Mutating a minibinder against a phosphatidylinositol transfer protein domain

The target is a phosphatidylinositol transfer protein N-terminal domain-containing protein from Bdelloidea.

Target sequence: MKLKEYRIPMPLTLDEYRLGQQWTEIELLKESLQTYSTCITISDNISEEKRLEIIHEKLPLRLQSTINSSIQMKHKKYYIKDQKSKFFDFFSFKSKIDLILDEYSWDNWPYTLTIIENIENSIRIIIQSYYKNISLSQINLNSQLYFSLNDEQRKYLKDYEIINISERFEDKKDYRIDEDPTRNISLKKPNLLPLQFNTKWYENLSKNQSLMCAHKLIELIIIDEESFFTRATNKILWSSILKTQKMLYHRFHQKMICNIDKWIDKTMENIYEEEKSLENSIK

Starting binder sequence: GEEDFSAGEKLILHFQRAYDAMERYLRRRSGGSPADEARVERFLQKFAAQFAFFLRVFYIQFPPKD

Modelled complex:
Amino acid sequence: MKLKEYRIPMPLTLDEYRLGQQWTEIELLKESLQTYSTCITISDNISEEKRLEIIHEKLPLRLQSTINSSIQMKHKKYYIKDQKSKFFDFFSFKSKIDLILDEYSWDNWPYTLTIIENIENSIRIIIQSYYKNISLSQINLNSQLYFSLNDEQRKYLKDYEIINISERFEDKKDYRIDEDPTRNISLKKPNLLPLQFNTKWYENLSKNQSLMCAHKLIELIIIDEESFFTRATNKILWSSILKTQKMLYHRFHQKMICNIDKWIDKTMENIYEEEKSLENSIK
Amino acid sequence: GEEDFSAGEKLILHFQRAYDAMERYLRRRSGGSPADEARVERFLQKFAAQFAFFLRVFYIQFPPKD
Repeated sequence: MKLKEYRIPMPLTLDEYRLGQQWTEIELLKESLQTYSTCITISDNISEEKRLEIIHEKLPLRLQSTINSSIQMKHKKYYIKDQKSKFFDFFSFKSKIDLILDEYSWDNWPYTLTIIENIENSIRIIIQSYYKNISLSQINLNSQLYFSLNDEQRKYLKDYEIINISERFEDKKDYRIDEDPTRNISLKKPNLLPLQFNTKWYENLSKNQSLMCAHKLIELIIIDEESFFTRATNKILWSSILKTQKMLYHRFHQKMICNIDKWIDKTMENIYEEEKSLENSIK
Repeated sequence: GEEDFSAGEKLILHFQRAYDAMERYLRRRSGGSPADEARVERFLQKFAAQFAFFLRVFYIQFPPKD
């Protein structure tokens, strides 16, 4: 079974976190568009009939009840262009064209559901996310309180991994000083930063400081288990999927908190306008 | 050593090792016929395409420094 939970404590309220999350997603998209040529198609006006079809086709029955056809769905299709790189040349030479990623997402705040798939692999990644204001004693609550799990998954999933934003990336080349919460300050939230380096900072908060946690459950679904290709690919990719998701969550939340002065005074309406403007510039 | 590599560079090395190991496994089990060798090559092409795809998605999020 390929199932993993990450938990990311953040020194924010749930409402602040939602705002920061959306701002940070927009900033990452801006960076990727400036740095790499990636063609992205974004669809958010999908008919109810089509939304139901996707739900019934792609989601296990136990997850279909966590969302419904009235919930906003966004479909992103990524067309990954060739990039000239010494490291990519080997795999590009050996590969076929049509590197396409499909992402389907539902925002049922404070719950979100994301499906990521590459159709040629018969592989589907499902990410359930749950966000909550917590006290320190609640950081260790059982995952079954937040996620839709079957009996086998409940027996299998016994632990989680905390991503601590006061820690630095293992590899020095991935370190970004302007995204290090232990080396940056906030003028608008002066008691928020810096965090103490490599500490469980969330255990030492004052009564006036907020704490929330982002809970991320990653599930790999094998669509065609009889295929040797699918089994071989999953065995090789699962550890890589876990590592890259951990790194993405780590960087994402460091970027969010280190830029708090840029987004804390915005409204969700401001953020949606920025998002729409960016999406229109892609079209 | 590997302590001087980014996570992306380590991932590339991991995929290269995995590709080489899979190629050795498949060719050892191949009967050597043209049909068998063609099946091995098609498998390896799809295998490499997955790694290339994953690496490109990763580098959108963690661009390499020049």

Nothing here was measured in a lab: all structures and effects on binding are a model's predictions.

Should F15->L make the binder hold the target less well than the starting design does? Prediction: No, about the same. In the binder's first helix, F15 rests against the target's F91 and S240. The smaller leucine loses S240 but still offers F91 a hydrophobic partner, which may be enough. The starting sequence remains the working design.

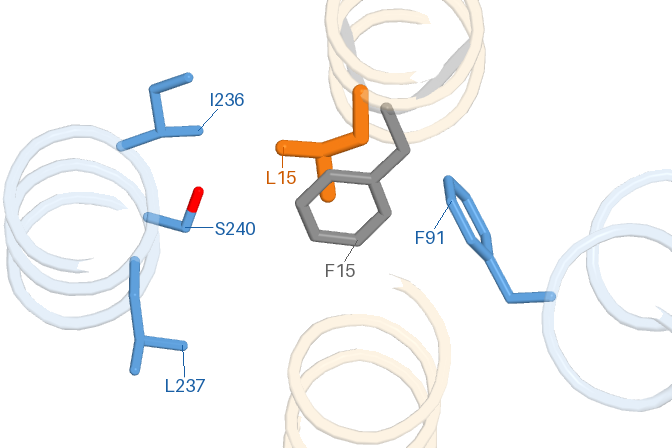
F15->L beside target F91, I236, L237 and S240, with the old side chain gray, the new one orange and target residues blue. These views use one predicted model apiece and draw its polar contacts as dashes; the text follows the consensus of the predictions, so the two can differ.

Is A52->S + F53->M expected to bind more strongly, more weakly or no differently? Prediction: No change. In the second helix, serine only grazes the target where alanine sat against target F91 and L99. Methionine trades target L101 for L99 and N118, so the packing seems to be redistributed. Neither mutation is kept.

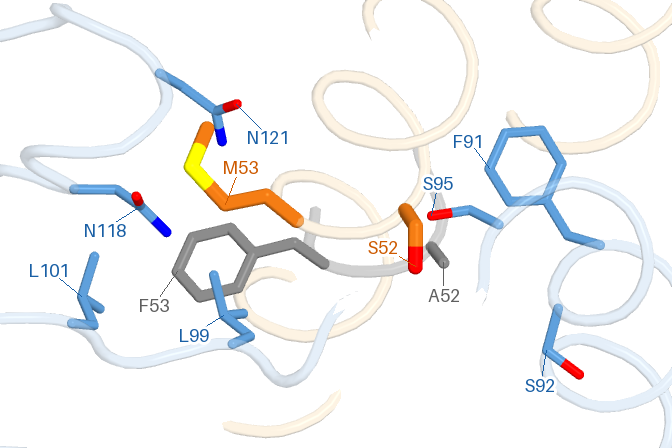
A52->S + F53->M near target F91, S95, L99, L101 and N118.

Could F47->L + V57->M boost the modelled affinity? Prediction: Yes, it likely does. Both sit in the second helix. Leucine keeps target T233 but gives up F229 and I236, while the longer methionine keeps target L101 and adds I125. That extra hydrophobic reach may help, though neither mutation is tested alone. This mutant becomes the working design.

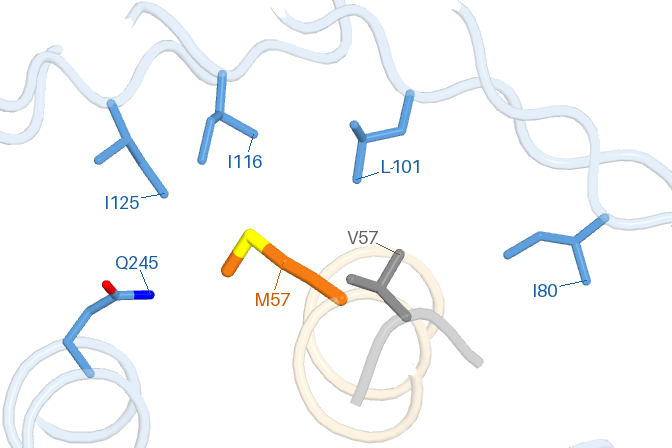
V57->M among target L101, I116 and I125.

Say we put D4->E + L11->R into the binder: gain, loss or no real change? Prediction: Loss. D4, in the opening loop, makes a backbone hydrogen bond with target K173, and L11, in the first helix, brushes target S240 and T244. The mutant cannot be placed reliably on the target, so there are no new contacts to explain the loss. It is dropped.

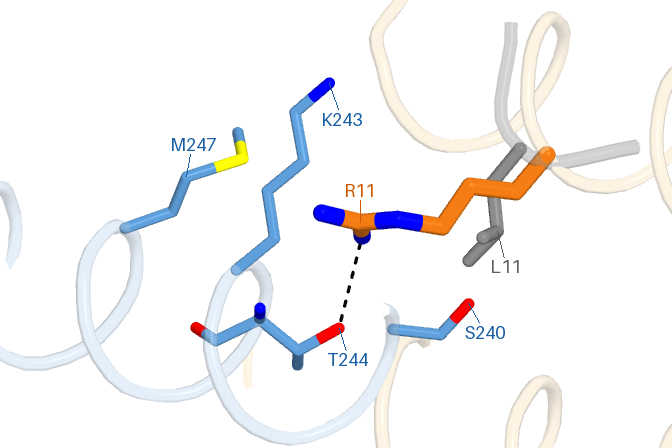
L11->R near target S240, K243, T244 and M247.

What happens to binding with Q45->E? Prediction: It is roughly unchanged. Q45, on the second helix, only skims target K94 and S95. Glutamate forms a salt bridge with target K96, but competition from water may leave that pairing worth little. The working design keeps glutamine.

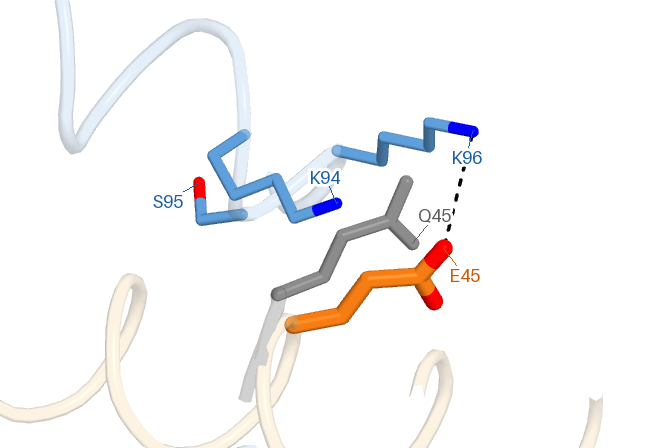
Q45->E beside target K94, S95 and K96.

Should the Q16->E mutant bind worse than the working design? Prediction: No, about the same. The first helix's Q16 lies against target F90 and F91. Glutamate, similar in shape, retains F91, and its charge appears tolerated. Q16 stays.

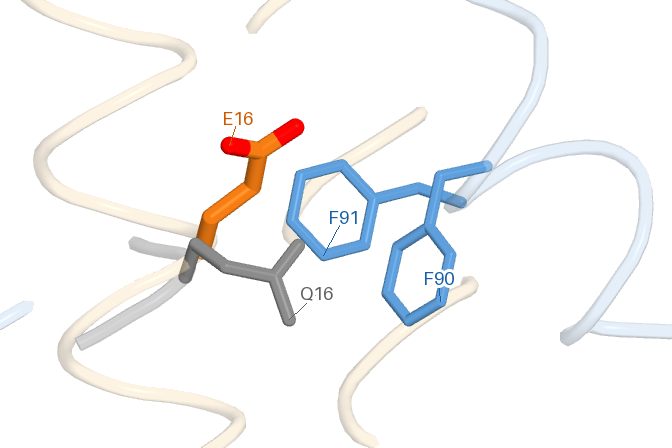
Q16->E next to target F90 and F91.

Where does L55->Q + R56->A belong: stronger, weaker or unchanged? Prediction: Unchanged. On the second helix, glutamine keeps leucine's contact with target F91 and adds F88. Alanine keeps arginine's contact with target I80 and exchanges L99 for F88. Neither original side chain looks essential, but both stay.

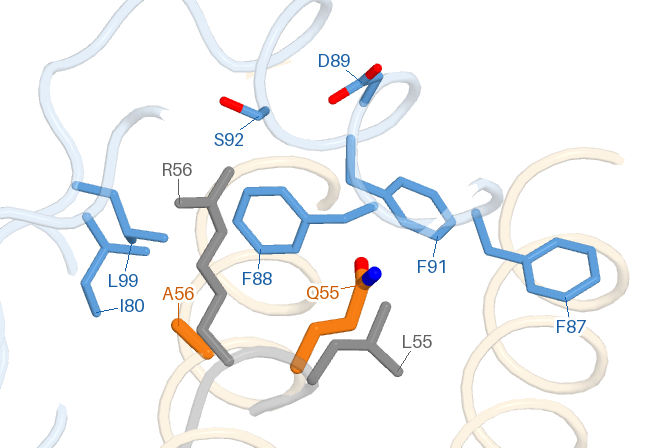
L55->Q + R56->A among target I80, F88, F91 and L99.

Could Q45->R strengthen binding? Prediction: No, it likely stays level. Arginine replaces glutamine's faint contacts with a positive charge near target K96. Since neither charge shifts the outcome, position 45 probably contributes little, and it is left alone.

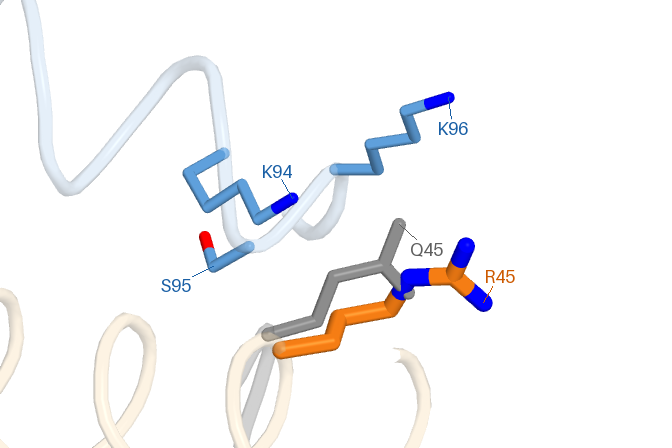
Q45->R beside target K94, S95 and K96.

Suppose we make A48->Y + F62->V: gain, loss or no real change? Prediction: Loss. F62, in the binder's tail, spans target F169, D174, M247, L248 and R251, whereas valine reaches only the last two. On the second helix, tyrosine adds target F93 to alanine's F91, K94 and S95, but nearby contacts disappear, including binder E41's salt bridge to target K94. Lost coverage, crowding or both could be responsible. The pair is discarded.

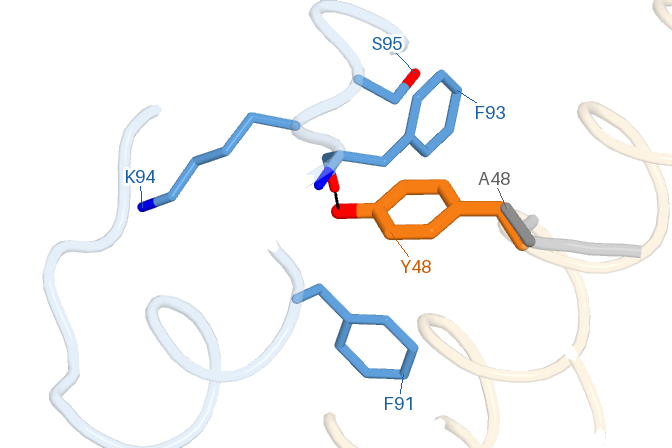
A48->Y against target F91, F93, K94 and S95.

How does binding respond to L11->E + L55->A? Prediction: It hardly moves. Glutamate replaces L11's light contacts with a salt bridge to target K243, and position 55 shifts from target F91 to F88. Binder Q16 and Y19 also lose target F91, so gains and losses may cancel. The working design stands.

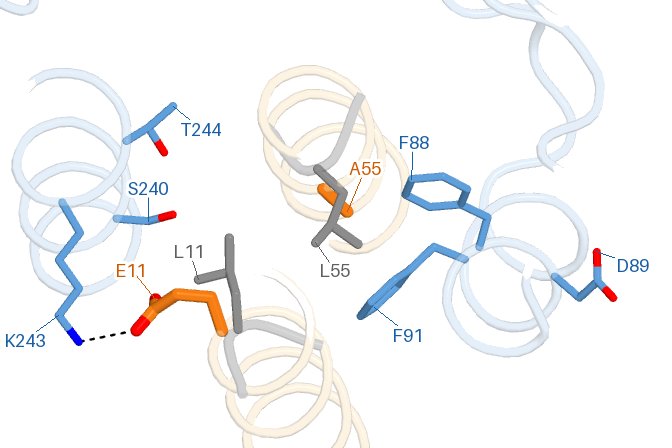
L11->E + L55->A with target F88, F91 and K243.

Would we expect H14->S + Q50->L to bind worse than the working design? Prediction: No, about the same. H14, on the first helix, only grazes target I236 and S240, and serine makes no lasting contact. On the second helix, leucine gives up Q50's hydrogen bond to the backbone of target N121, but lies against I123, F229 and T233, which may compensate. Neither is adopted.

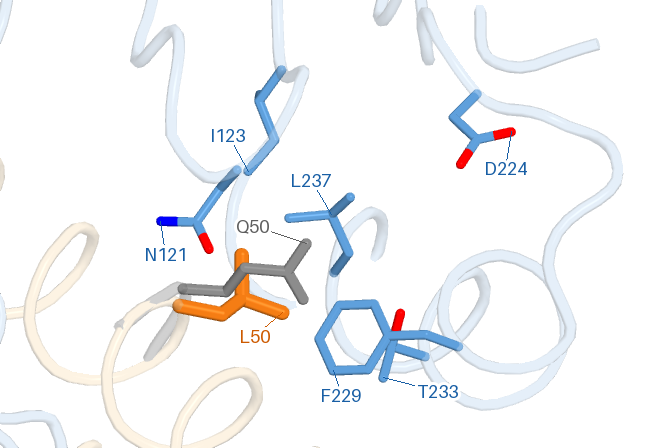
Q50->L near target N121, I123, F229 and T233.

Does F5->L count as a stronger binder, a weaker one or no change? Prediction: A stronger binder. Both side chains, in the opening loop, make only glancing contact with target D171 and K173, so local contacts don't explain the gain. Elsewhere, binder Q61 picks up a backbone hydrogen bond with target R251. L5 joins the working design.

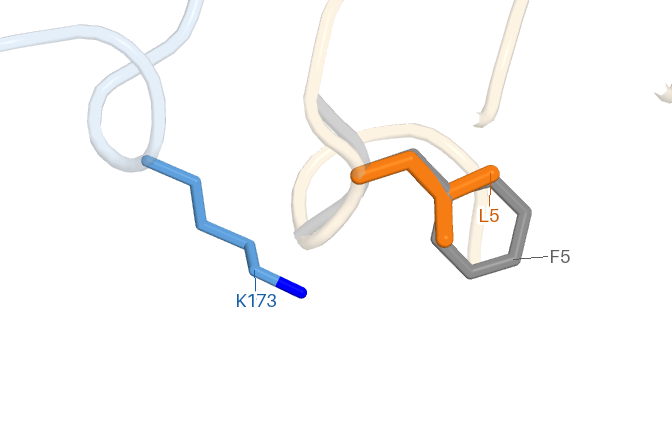
F5->L beside target K173.

Could H14->M + F15->H raise the computed affinity? Prediction: No, it likely lowers it. Position 14 remains barely engaged. Histidine at 15 keeps target F91 and hydrogen bonds to S240, but loses phenylalanine's contact with I236. Leucine was tolerated here in the starting design, so polarity in a greasy spot is a plausible cause, although M14 may share the blame. Both are rejected.

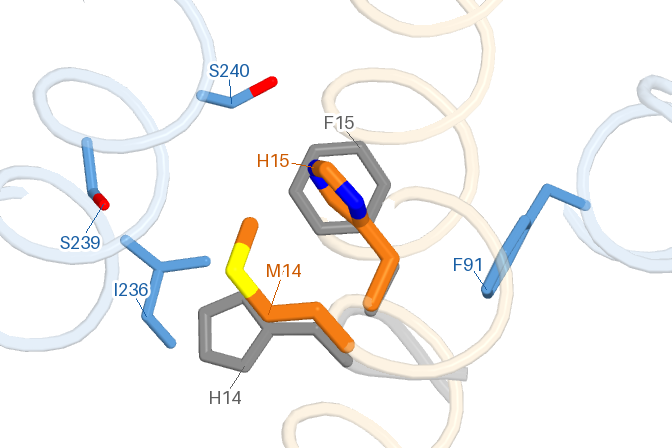
H14->M + F15->H near target F91, I236 and S240.

Say we introduce Q50->R: gain, loss or no real change? Prediction: No real change. Arginine preserves glutamine's contacts with target N121, I123 and L237, adding a salt bridge to D224 and a hydrogen bond to N234. The cost of pulling charges out of water, or lost contacts at binder F58 and Q61, may offset these. Q50 remains.

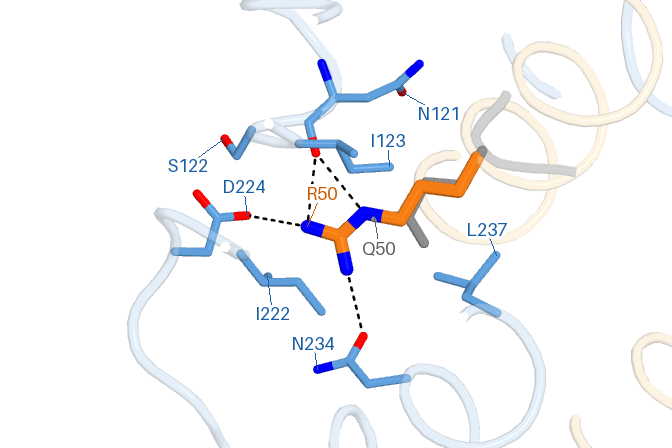
Q50->R among target N121, I123, D224 and N234.

What happens to binding if we go with F43->K + F54->V? Prediction: It improves greatly. Both are on the second helix. Lysine keeps target F229 but lets go of T233, while valine keeps target I241 and adds S240. Binder M22, Y25 and L47 gain contacts with target T233, F228 and F229, respectively. Removing two bulky rings may let the helices settle better, though the credit cannot be divided. This is now the working design.

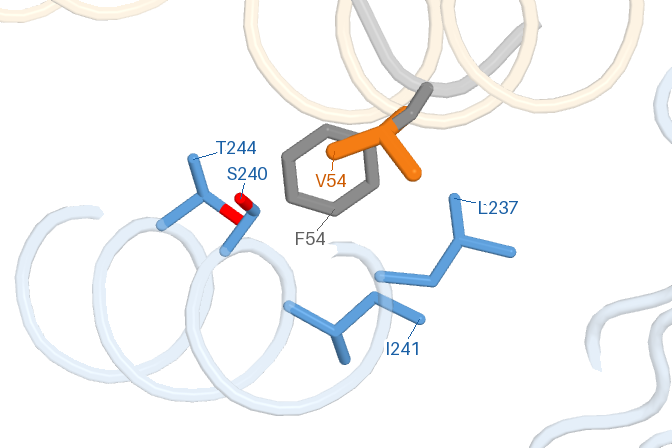
F54->V beside target L237, S240, I241 and T244.

Should Y19->F + F53->N bind worse than the working design? Prediction: Yes, far worse. On the first helix, phenylalanine retains Y19's contacts with target F90, F91 and K94. F53 covers target L101, I116, E117, N118 and I123, whereas asparagine holds only N118, with a hydrogen bond. Binder K46 and Q50 lose hydrogen bonds too. Lost hydrophobic packing at 53 is the likelier cause, consistent with methionine being tolerated earlier, but it is not isolated. The mutant is set aside.

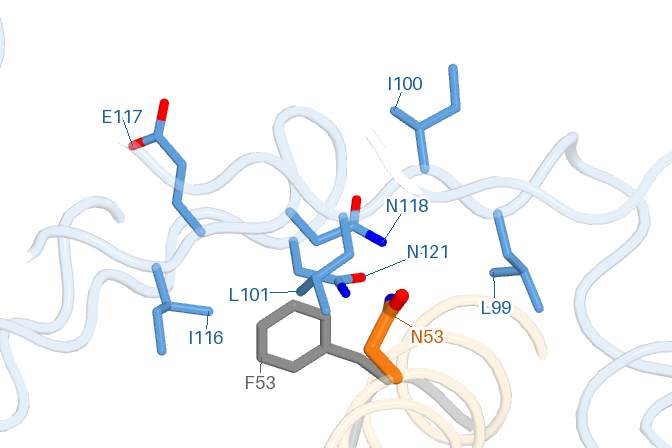
F53->N near target L101, I116, E117 and N118.

Which describes L26->T + M57->R: stronger binding, weaker binding or no change? Prediction: No change. Threonine keeps L26's contact from the first helix to target F229. Arginine's long stem seems to stand in for methionine against target L101, I116 and I125, losing I241 while its tip hydrogen bonds to Q245. Neither is carried forward.

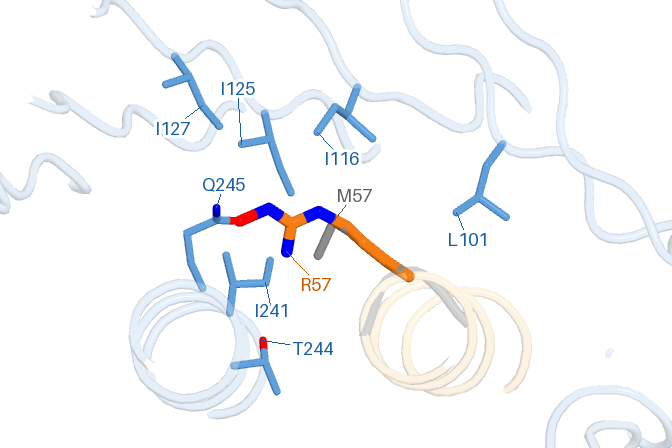
M57->R among target L101, I116, I125 and Q245.

The best design overall carries F5->L + F43->K + F47->L + F54->V + V57->M and is predicted to bind far better than the start.

Final sequence: GEEDLSAGEKLILHFQRAYDAMERYLRRRSGGSPADEARVERKLQKLAAQFAFVLRMFYIQFPPKD

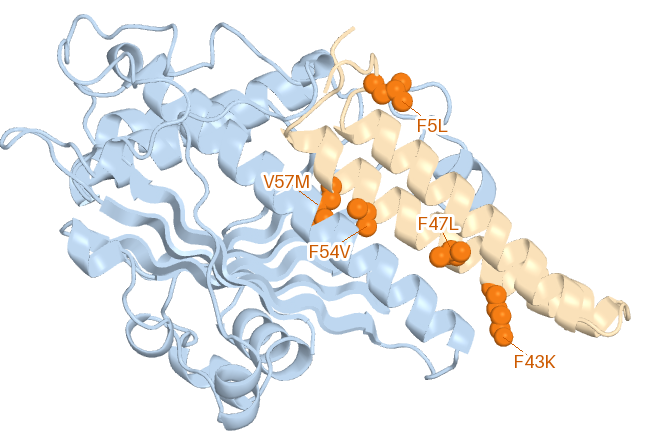
The final complex, with the target pale blue, the binder pale orange and side chains that differ from the start as orange spheres.

So what does this target want? The predictions favor hydrophobic side chains sized to fit. Binder F15, Y19, A48, F51 and A52 gather around target F91. Binder F53 and M57 cover the strands bearing target L101 and I116, and binder F62 spreads across target F169, M247, L248 and R251. The favored designs have sizeable nonpolar residues at 15 and 53, a long side chain at 57, a small one at 48 and a ring at 62. Bigger is not always better: they carry leucine at 5 and 47, lysine at 43 and valine at 54, all in place of phenylalanine, though only position 5 shows a benefit in isolation.

The predictions argue against polar residues at 15 or 53, bulk at 48 combined with trimming 62, and D4->E + L11->R, with the caveat that each warning comes from paired mutations. New salt bridges from binder positions 11, 45 and 50 come with no predicted gain, so well-fitted packing looks like the better priority.